# Substitutions in a nanobody against MraZ

The target is the bacterial transcriptional regulator MraZ: MFLGEYHRTIDNKGRIFIPAKFREDLIKGIVVSKGFDEKCLFLFSKESWKRLEEKIMANKIAERSIQNFSRWFFSSASEESTDQQGRTRIPQNLIEYAGLKKDIVMVGVSDRAEIWAKELWQEYYRRADAQFMGDKDAFEQLRF

The starting nanobody, numbered sequentially along its chain: QVQLVESGGGLVQPGGSLRLSCAASGFIFIISDMIWVRQAPGKGPEWIAYIGLLGSTGRDDSTKGRFTISRDNAKNTLYLQMTSLKPEDTALYYCARLGAGVMRIDYRGPGTQVTVSS

Structure prediction before any mutation:
Amino acid sequence: MFLGEYHRTIDNKGRIFIPAKFREDLIKGIVVSKGFDEKCLFLFSKESWKRLEEKIMANKIAERSIQNFSRWFFSSASEESTDQQGRTRIPQNLIEYAGLKKDIVMVGVSDRAEIWAKELWQEYYRRADAQFMGDKDAFEQLRF
Amino acid sequence: QVQLVESGGGLVQPGGSLRLSCAASGFIFIISDMIWVRQAPGKGPEWIAYIGLLGSTGRDDSTKGRFTISRDNAKNTLYLQMTSLKPEDTALYYCARLGAGVMRIDYRGPGTQVTVSS
Repeated sequence: MFLGEYHRTIDNKGRIFIPAKFREDLIKGIVVSKGFDEKCLFLFSKESWKRLEEKIMANKIAERSIQNFSRWFFSSASEESTDQQGRTRIPQNLIEYAGLKKDIVMVGVSDRAEIWAKELWQEYYRRADAQFMGDKDAFEQLRF
Repeated sequence: QVQLVESGGGLVQPGGSLRLSCAASGFIFIISDMIWVRQAPGKGPEWIAYIGLLGSTGRDDSTKGRFTISRDNAKNTLYLQMTSLKPEDTALYYCARLGAGVMRIDYRGPGTQVTVSS
């Protein structure tokens, strides 16, 4: 289970430190993929990735939109591991997809983690806070 | 093109049960995080239950375990099973899709009214 918000940096070789609280779930391997609907990355344990793959494959034959999504999603996914210092490397194409710069935010969202460029995360988060005072957009600010 | 259409609301006596349904179309349901939210008149919105794309669930303690979220990916349908209903559960109930980060609703339906009264 991935929980919390962690501020990290990415080095010039595309490596980031994995939060200690995530290491047990990720010690057997990591899959990094494109995020959906926002310019971020998803980070899965290999076990969680396998479950997601099975769900997609179970629906693939029936729907062309799922076939198109599958090609886009799986073709860019990358299996990675952690080094002895607890770092993992993010492939350059995924760094570019998510607009990652030196400062990043890792966010645990239960069954996965997400990797965001700090500026994009701050804008997303600030929008949620600005809508707190009871207006109709308060639904968009709900948190778990 | 994104559509979420809730149904199954209505008038029910205290202690009763209802099952809300949400038909989803216009997006790939099986990869979406989904949530039920309610809003009573004169009050702010209140999240009820969340279900992730991998099936993990969370719910607000305010319902004290009386409400259960589920999904049927083959039918592109989200459900909320409500039991032991109380008058304070009276509200408009919304099905919604969550954006990345699971912090923001990016689309919601028009809602279905649940009224609990004698």

Every structure and outcome here reflects how a predictive model sees the interface, and none comes from an experiment.

## Trial 1: I31V

Q: The binder's I31, in CDR1, rests against the target's F36, I56 and F69. What happens when it shortens to valine?

A: Predicted binding is essentially unchanged, and the starting design stays. Valine keeps both phenylalanines but loses target I56, which suggests that this contact is dispensable here.

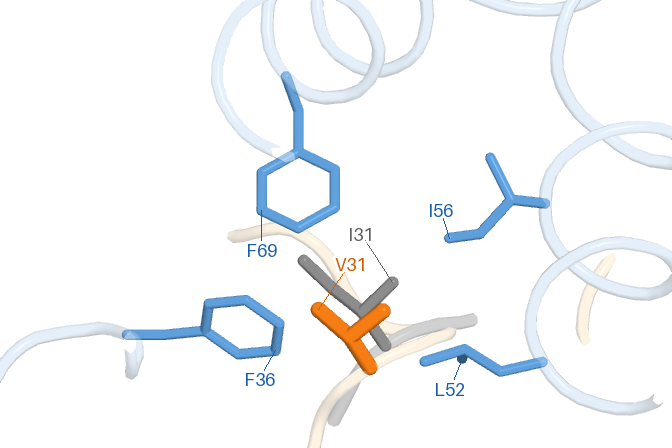
I31V near target F36, I56 and F69, with the old side chain gray, the new one orange and target residues blue. These views use one predicted model apiece and draw its polar contacts as dashes; the text follows the consensus of the predictions, so the two can differ.

## Trial 2: M103R

Q: In the binder's CDR3, M103 touches target Y125 and R143. How does arginine fare in its place?

A: The modelled interaction gets much stronger, and M103R is carried forward. In a shifted pose, arginine lies against target W121 and Y125 and forms a salt bridge with E140, while binder I28 and W47 gain contacts. Arginine probably suits this site by offering a long stem to the rings and a positive tip to the acid.

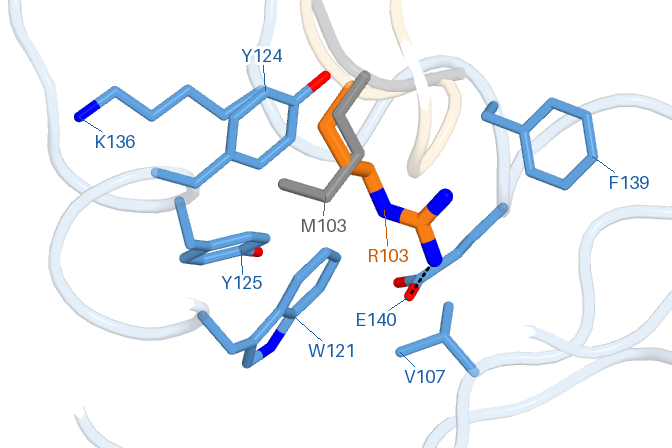
M103R among target W121, Y125 and E140.

## Trial 3: G101P+R103Q+I105V

Q: Binder G101 hydrogen-bonds through its backbone to target E114, R103 pairs with target E140, and I105 grazes target F132. What if these CDR3 residues become proline, glutamine and valine?

A: Predicted binding falls far below the best design so far, and the set is dropped. The binder shifts, bringing proline against target W121 and Y124, glutamine against F144, and valine just within reach of F139 and E140. Proline has no backbone NH and glutamine no charge, so the lost hydrogen bond and salt bridge are both plausible causes.

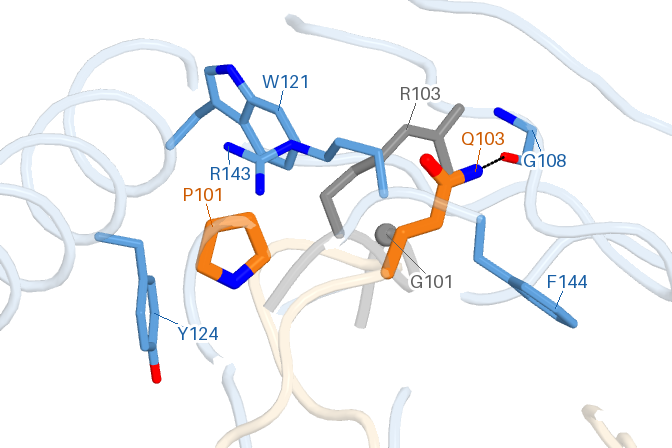
R103Q and G101P near target W121, Y124 and F144, with the old binder laid onto the new pose.

## Trial 4: R104E

Q: The binder's R104, in CDR3, contacts target Y124 and sits near R127. What does reversing its charge do?

A: It is expected to help, and R104E joins M103R. Glutamate forms a salt bridge with target R127, touches Y124 and A128, and makes a backbone hydrogen bond to Y124. Turning repulsion into attraction seems to outweigh both the nearby negative charge of target E38 and binder R103's lost contacts with W121 and Y125.

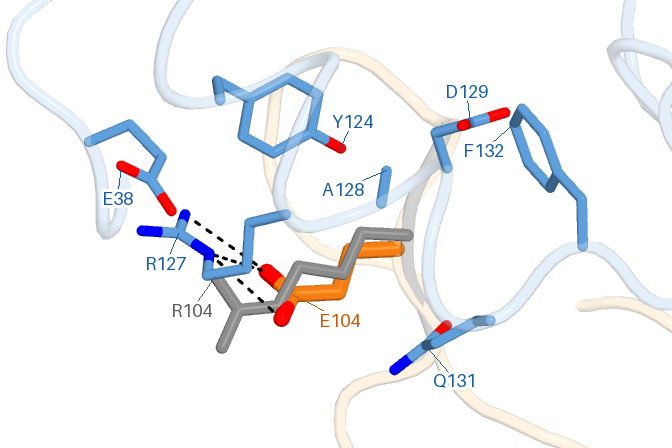
R104E beside target E38, Y124, R127 and A128.

## Trial 5: I105Q

Q: Binder I105, in CDR3, makes a backbone hydrogen bond to target Q131. How does glutamine do here?

A: The calculation strongly disfavors it, so isoleucine stays. No reliable binding arrangement emerges. Glutamine could offer the same backbone bond, so the contacts do not explain the result.

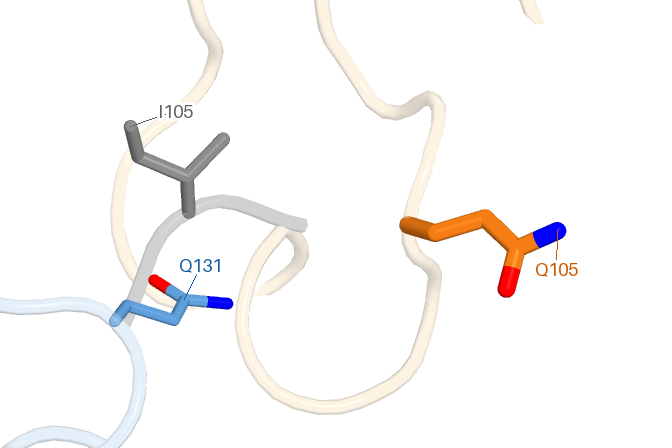
I105Q near target Q131, with the variant laid onto the earlier pose.

## Trial 6: A100N

Q: The binder's A100, in CDR3, nestles against target E38 and F42, with a backbone hydrogen bond to Y124. What follows from asparagine?

A: This variant is expected to be a much weaker binder and is set aside. Asparagine retains only the E38 contact, and the binder's CDR1 loses contacts with target I56 and I66. The larger, polar side chain may not fit where alanine's methyl group does.

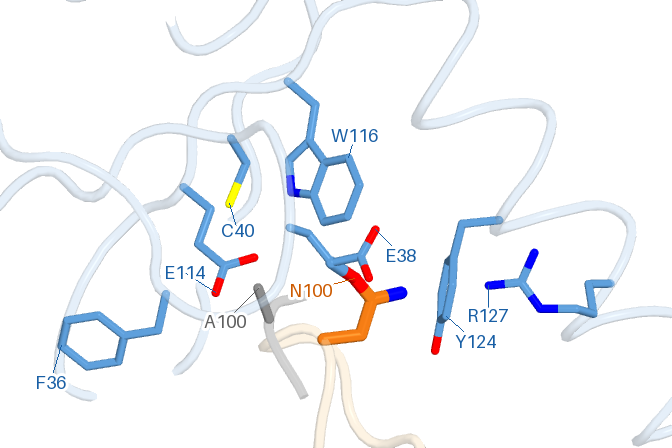
A100N among target E38, W116 and Y124.

## Trial 7: I31G

Q: Back in CDR1, binder I31 still meets target F36, I56 and F69. What if glycine replaces it?

A: Predicted binding is sharply reduced, and I31 is retained. The model cannot place this variant with confidence. Since valine is tolerated, the likely lesson is that this hydrophobic patch needs some side chain to cover it, though glycine may also loosen the loop.

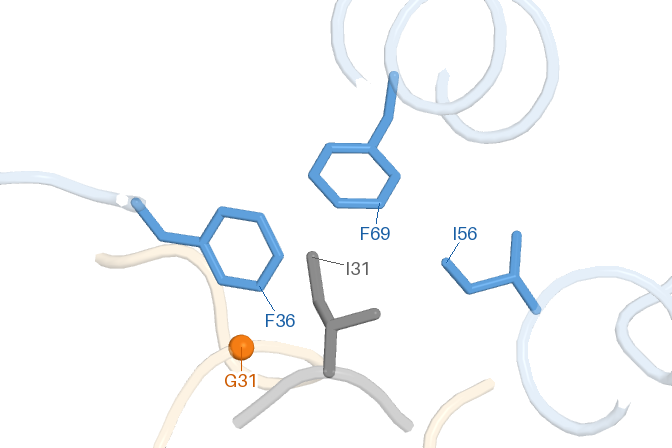
I31G facing target F36, I56 and F69.

## Trial 8: A100D

Q: Binder A100 adjoins target E38 and F42 and bonds to Y124. How does aspartate compare?

A: It is expected to hurt greatly, so alanine remains. The variant has no dependable pose. Repulsion from target E38 may contribute, but neutral asparagine also fares poorly, so size or polarity is the simpler shared explanation.

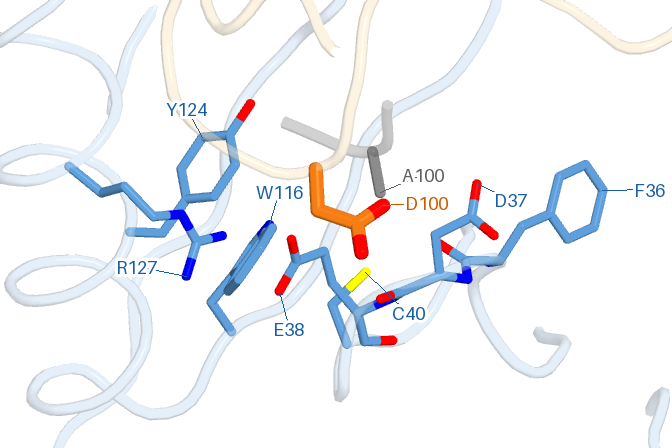
A100D near target D37, E38 and Y124, with the variant laid onto the earlier pose.

## Trial 9: Y50K+G101A+E104Q

Q: Binder Y50, in CDR2, hydrogen-bonds to target V109 and S110 and touches F139, L142 and F144. In CDR3, G101 bonds to target E114, and E104 pairs with target R127. What do lysine, alanine and glutamine bring, respectively?

A: The modelled interaction gets much weaker, and none is kept. In an altered pose, lysine only brushes target F144, alanine keeps the E114 bond and adds W121, and glutamine hydrogen-bonds to Y124. Losing the aromatic contacts or the salt bridge could be responsible, but this trial cannot separate them.

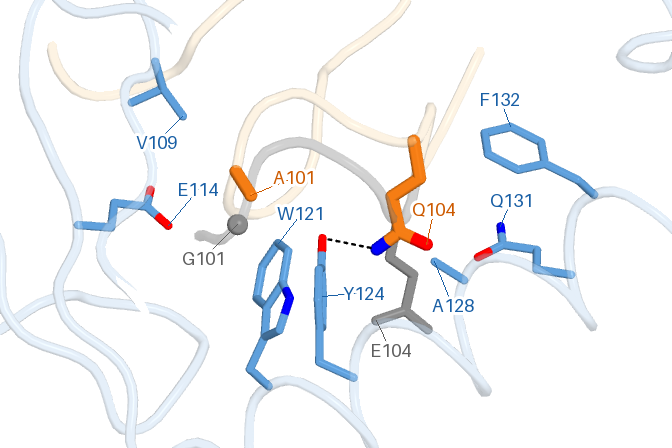
E104Q and G101A near target E114, W121 and Y124.

## Trial 10: L54V+S56G+G99P

Q: In the binder's CDR2, L54 sits among target F44, S48, R51, L52 and D111, while S56 hydrogen-bonds to target S110 and D111. G99, in CDR3, skims target D37 and Y124. What if they become valine, glycine and proline?

A: The combination is heavily disfavored by the calculation and is discarded. Its placement is uncertain. Valine's shorter reach, the missing serine hydroxyl and proline's rigidity are all possible reasons.

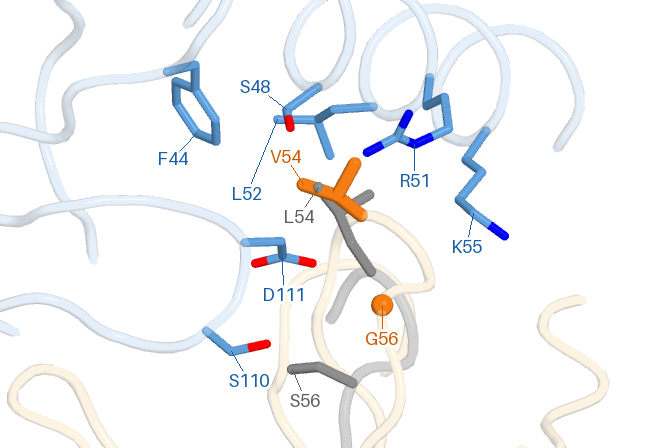
L54V and S56G near target F44, L52, S110 and D111.

## Trial 11: I105D

Q: Binder I105 meets target Q131 through a backbone hydrogen bond. What is the effect of aspartate?

A: Predicted binding is greatly reduced, leaving I105 in place. Aspartate finds no consistent partner, the pose moves, and binder I30, W47 and Y50 lose contacts. Taken with the glutamine result, this suggests that isoleucine's hydrophobic side chain helps shape CDR3.

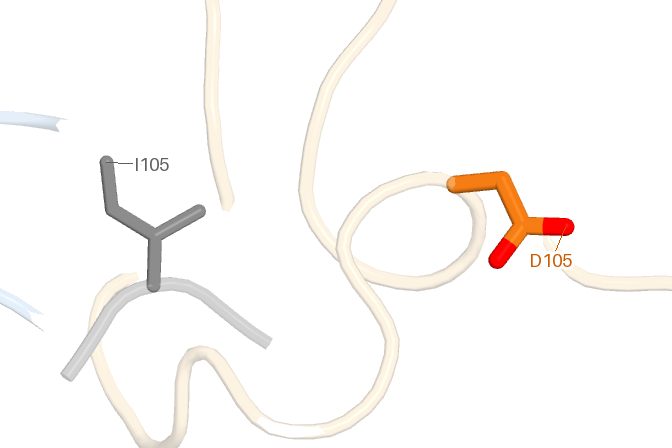
I105D, with the old binder laid onto the new pose and no target residue close enough to draw.

## Trial 12: S56I

Q: The binder's S56, in CDR2, hydrogen-bonds to target S110 and D111. How does isoleucine fare there?

A: A far weaker binder is expected, and serine stays. The prediction settles on no convincing arrangement. Isoleucine removes the hydroxyl and adds nonpolar bulk, probably a poor match for this polar target loop.

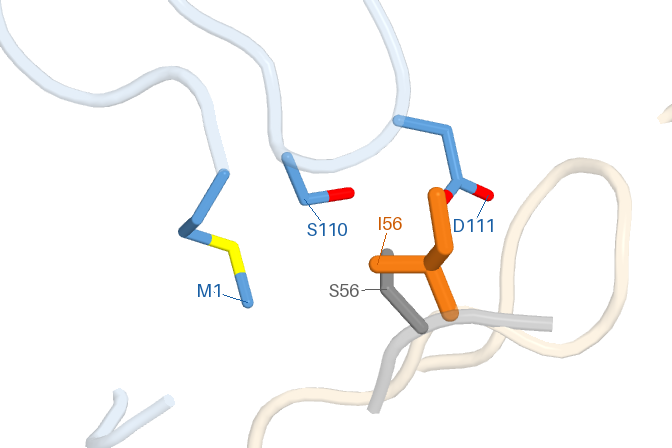
S56I beside target S110 and D111, with the variant laid onto the earlier pose.

## Trial 13: I30V+I31Y+D106L

Q: In the binder's CDR1, I30 touches target K55, I56 and N59, and I31 touches target F36, I56 and F69. D106, in CDR3, lies near target D37. What comes of valine, tyrosine and leucine at these positions?

A: Predicted binding is improved, and all three enter the best design so far. Valine touches only target I56. Tyrosine keeps isoleucine's partners, reaches target F73 and hydrogen-bonds to S70, while leucine rests against D37. Fuller coverage of the aromatic patch and relief of charge repulsion may both contribute, although no substitution is tested alone.

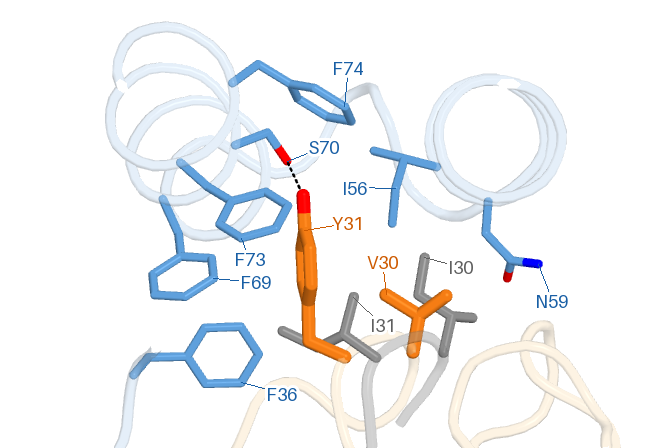
I31Y and I30V among target F36, I56, F69, S70 and F73.

## Trial 14: S56V+G101R+V102T

Q: Binder S56 bonds to target S110 and D111, and G101 to target E114. V102, in CDR3, touches target V109 and F139 and bonds to Y124. What if they become valine, arginine and threonine?

A: Together they are expected to hurt badly and are not adopted. No trustworthy pose results. The lost hydroxyl, crowding at position 101 or added polarity at 102 could each play a part.

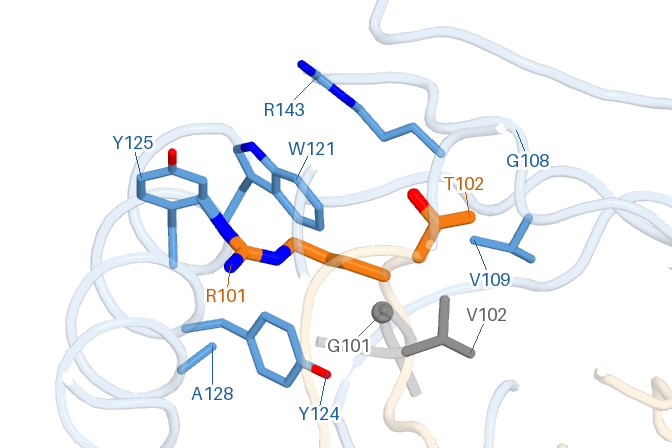
G101R and V102T near target V109, W121 and Y124.

## Trial 15: V30I+G101A+R103S

Q: Binder V30 touches target I56, and G101 bonds to target E114. Binder R103 now lies along target Y124, F132 and F139, with salt bridges to D137 and E140. How do isoleucine, alanine and serine compare?

A: The modelled interaction weakens greatly, so the best design so far stands. Isoleucine adds target N59 and alanine adds W121, but serine touches only Y124 and R143. Binder W47 and Y50 also lose contacts. The missing salt bridges are a likely cause, though alanine at 101 may share the blame.

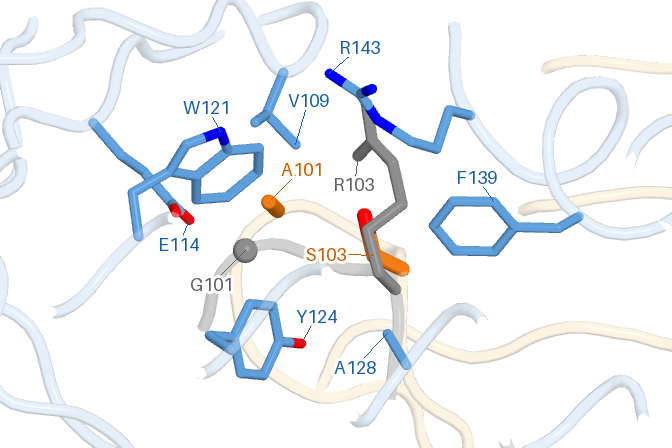
R103S and G101A near target E114, W121, Y124 and R143.

## Trial 16: L54H+G99Y+R103F

Q: Binder L54 lies among target F44, R51, L52 and K55, G99 lightly meets target D37 and Y124, and R103 pairs with target D137 and E140. What happens with histidine, tyrosine and phenylalanine?

A: Predicted binding drops steeply, and the set is rejected. Without a credible pose, new contacts cannot be read. Phenylalanine cannot form salt bridges, and rings at 54 and 99 may crowd their surroundings.

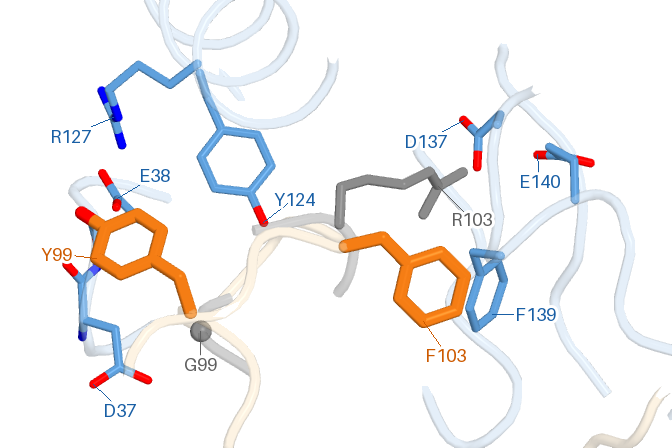
R103F and G99Y near target D37, Y124, D137 and E140, with the variant laid onto the earlier pose.

## The resulting design: I30V+I31Y+M103R+R104E+D106L

The overall best comes from trial 13 and is expected to be a much stronger binder than the starting nanobody, with a confidently predicted interface.

Its sequence is: QVQLVESGGGLVQPGGSLRLSCAASGFIFVYSDMIWVRQAPGKGPEWIAYIGLLGSTGRDDSTKGRFTISRDNAKNTLYLQMTSLKPEDTALYYCARLGAGVREILYRGPGTQVTVSS

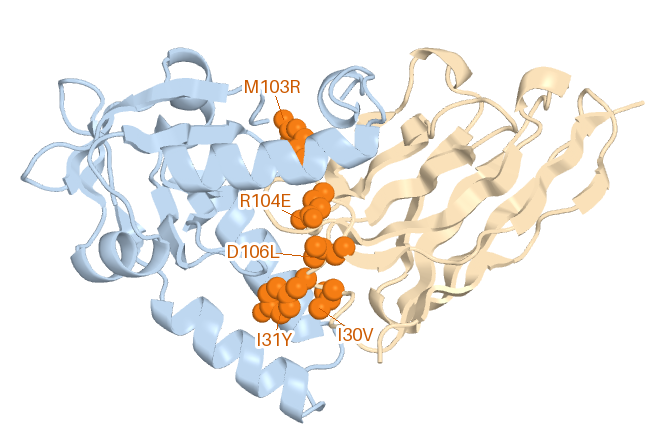
The whole final complex, with the target pale blue, the binder pale orange and side chains that differ from the start as orange spheres.

## What MraZ wants from a binder

In the binder's CDR3, the predictions favor complementary charges: arginine at 103 for target D137 and E140, and glutamate at 104 for target R127. Each is supported by a single substitution. They also favor small alanine at 100 and hydrophobic isoleucine at 105. Glycine at 101, valine at 102 and leucine at 106 belong to the preferred loop, but are tested only in combinations.

In CDR1, the predictions favor a substantial, largely hydrophobic side chain at 31 against target F36 and F69, with tyrosine also reaching S70 and F73. In CDR2, they favor serine at 56 for hydrogen bonds to target S110 and D111. Binder L54 covers target F44 and L52, while binder Y50 and framework W47 meet the hydrophobic stretch around target F139 and L142, though their individual contributions are untested.

The calculations argue against stripping the side chain from binder position 31, putting nonpolar bulk at 56, or placing an amide or acid at 100 or 105. Every combination that replaces the binder's G101 or R103 is also strongly disfavored.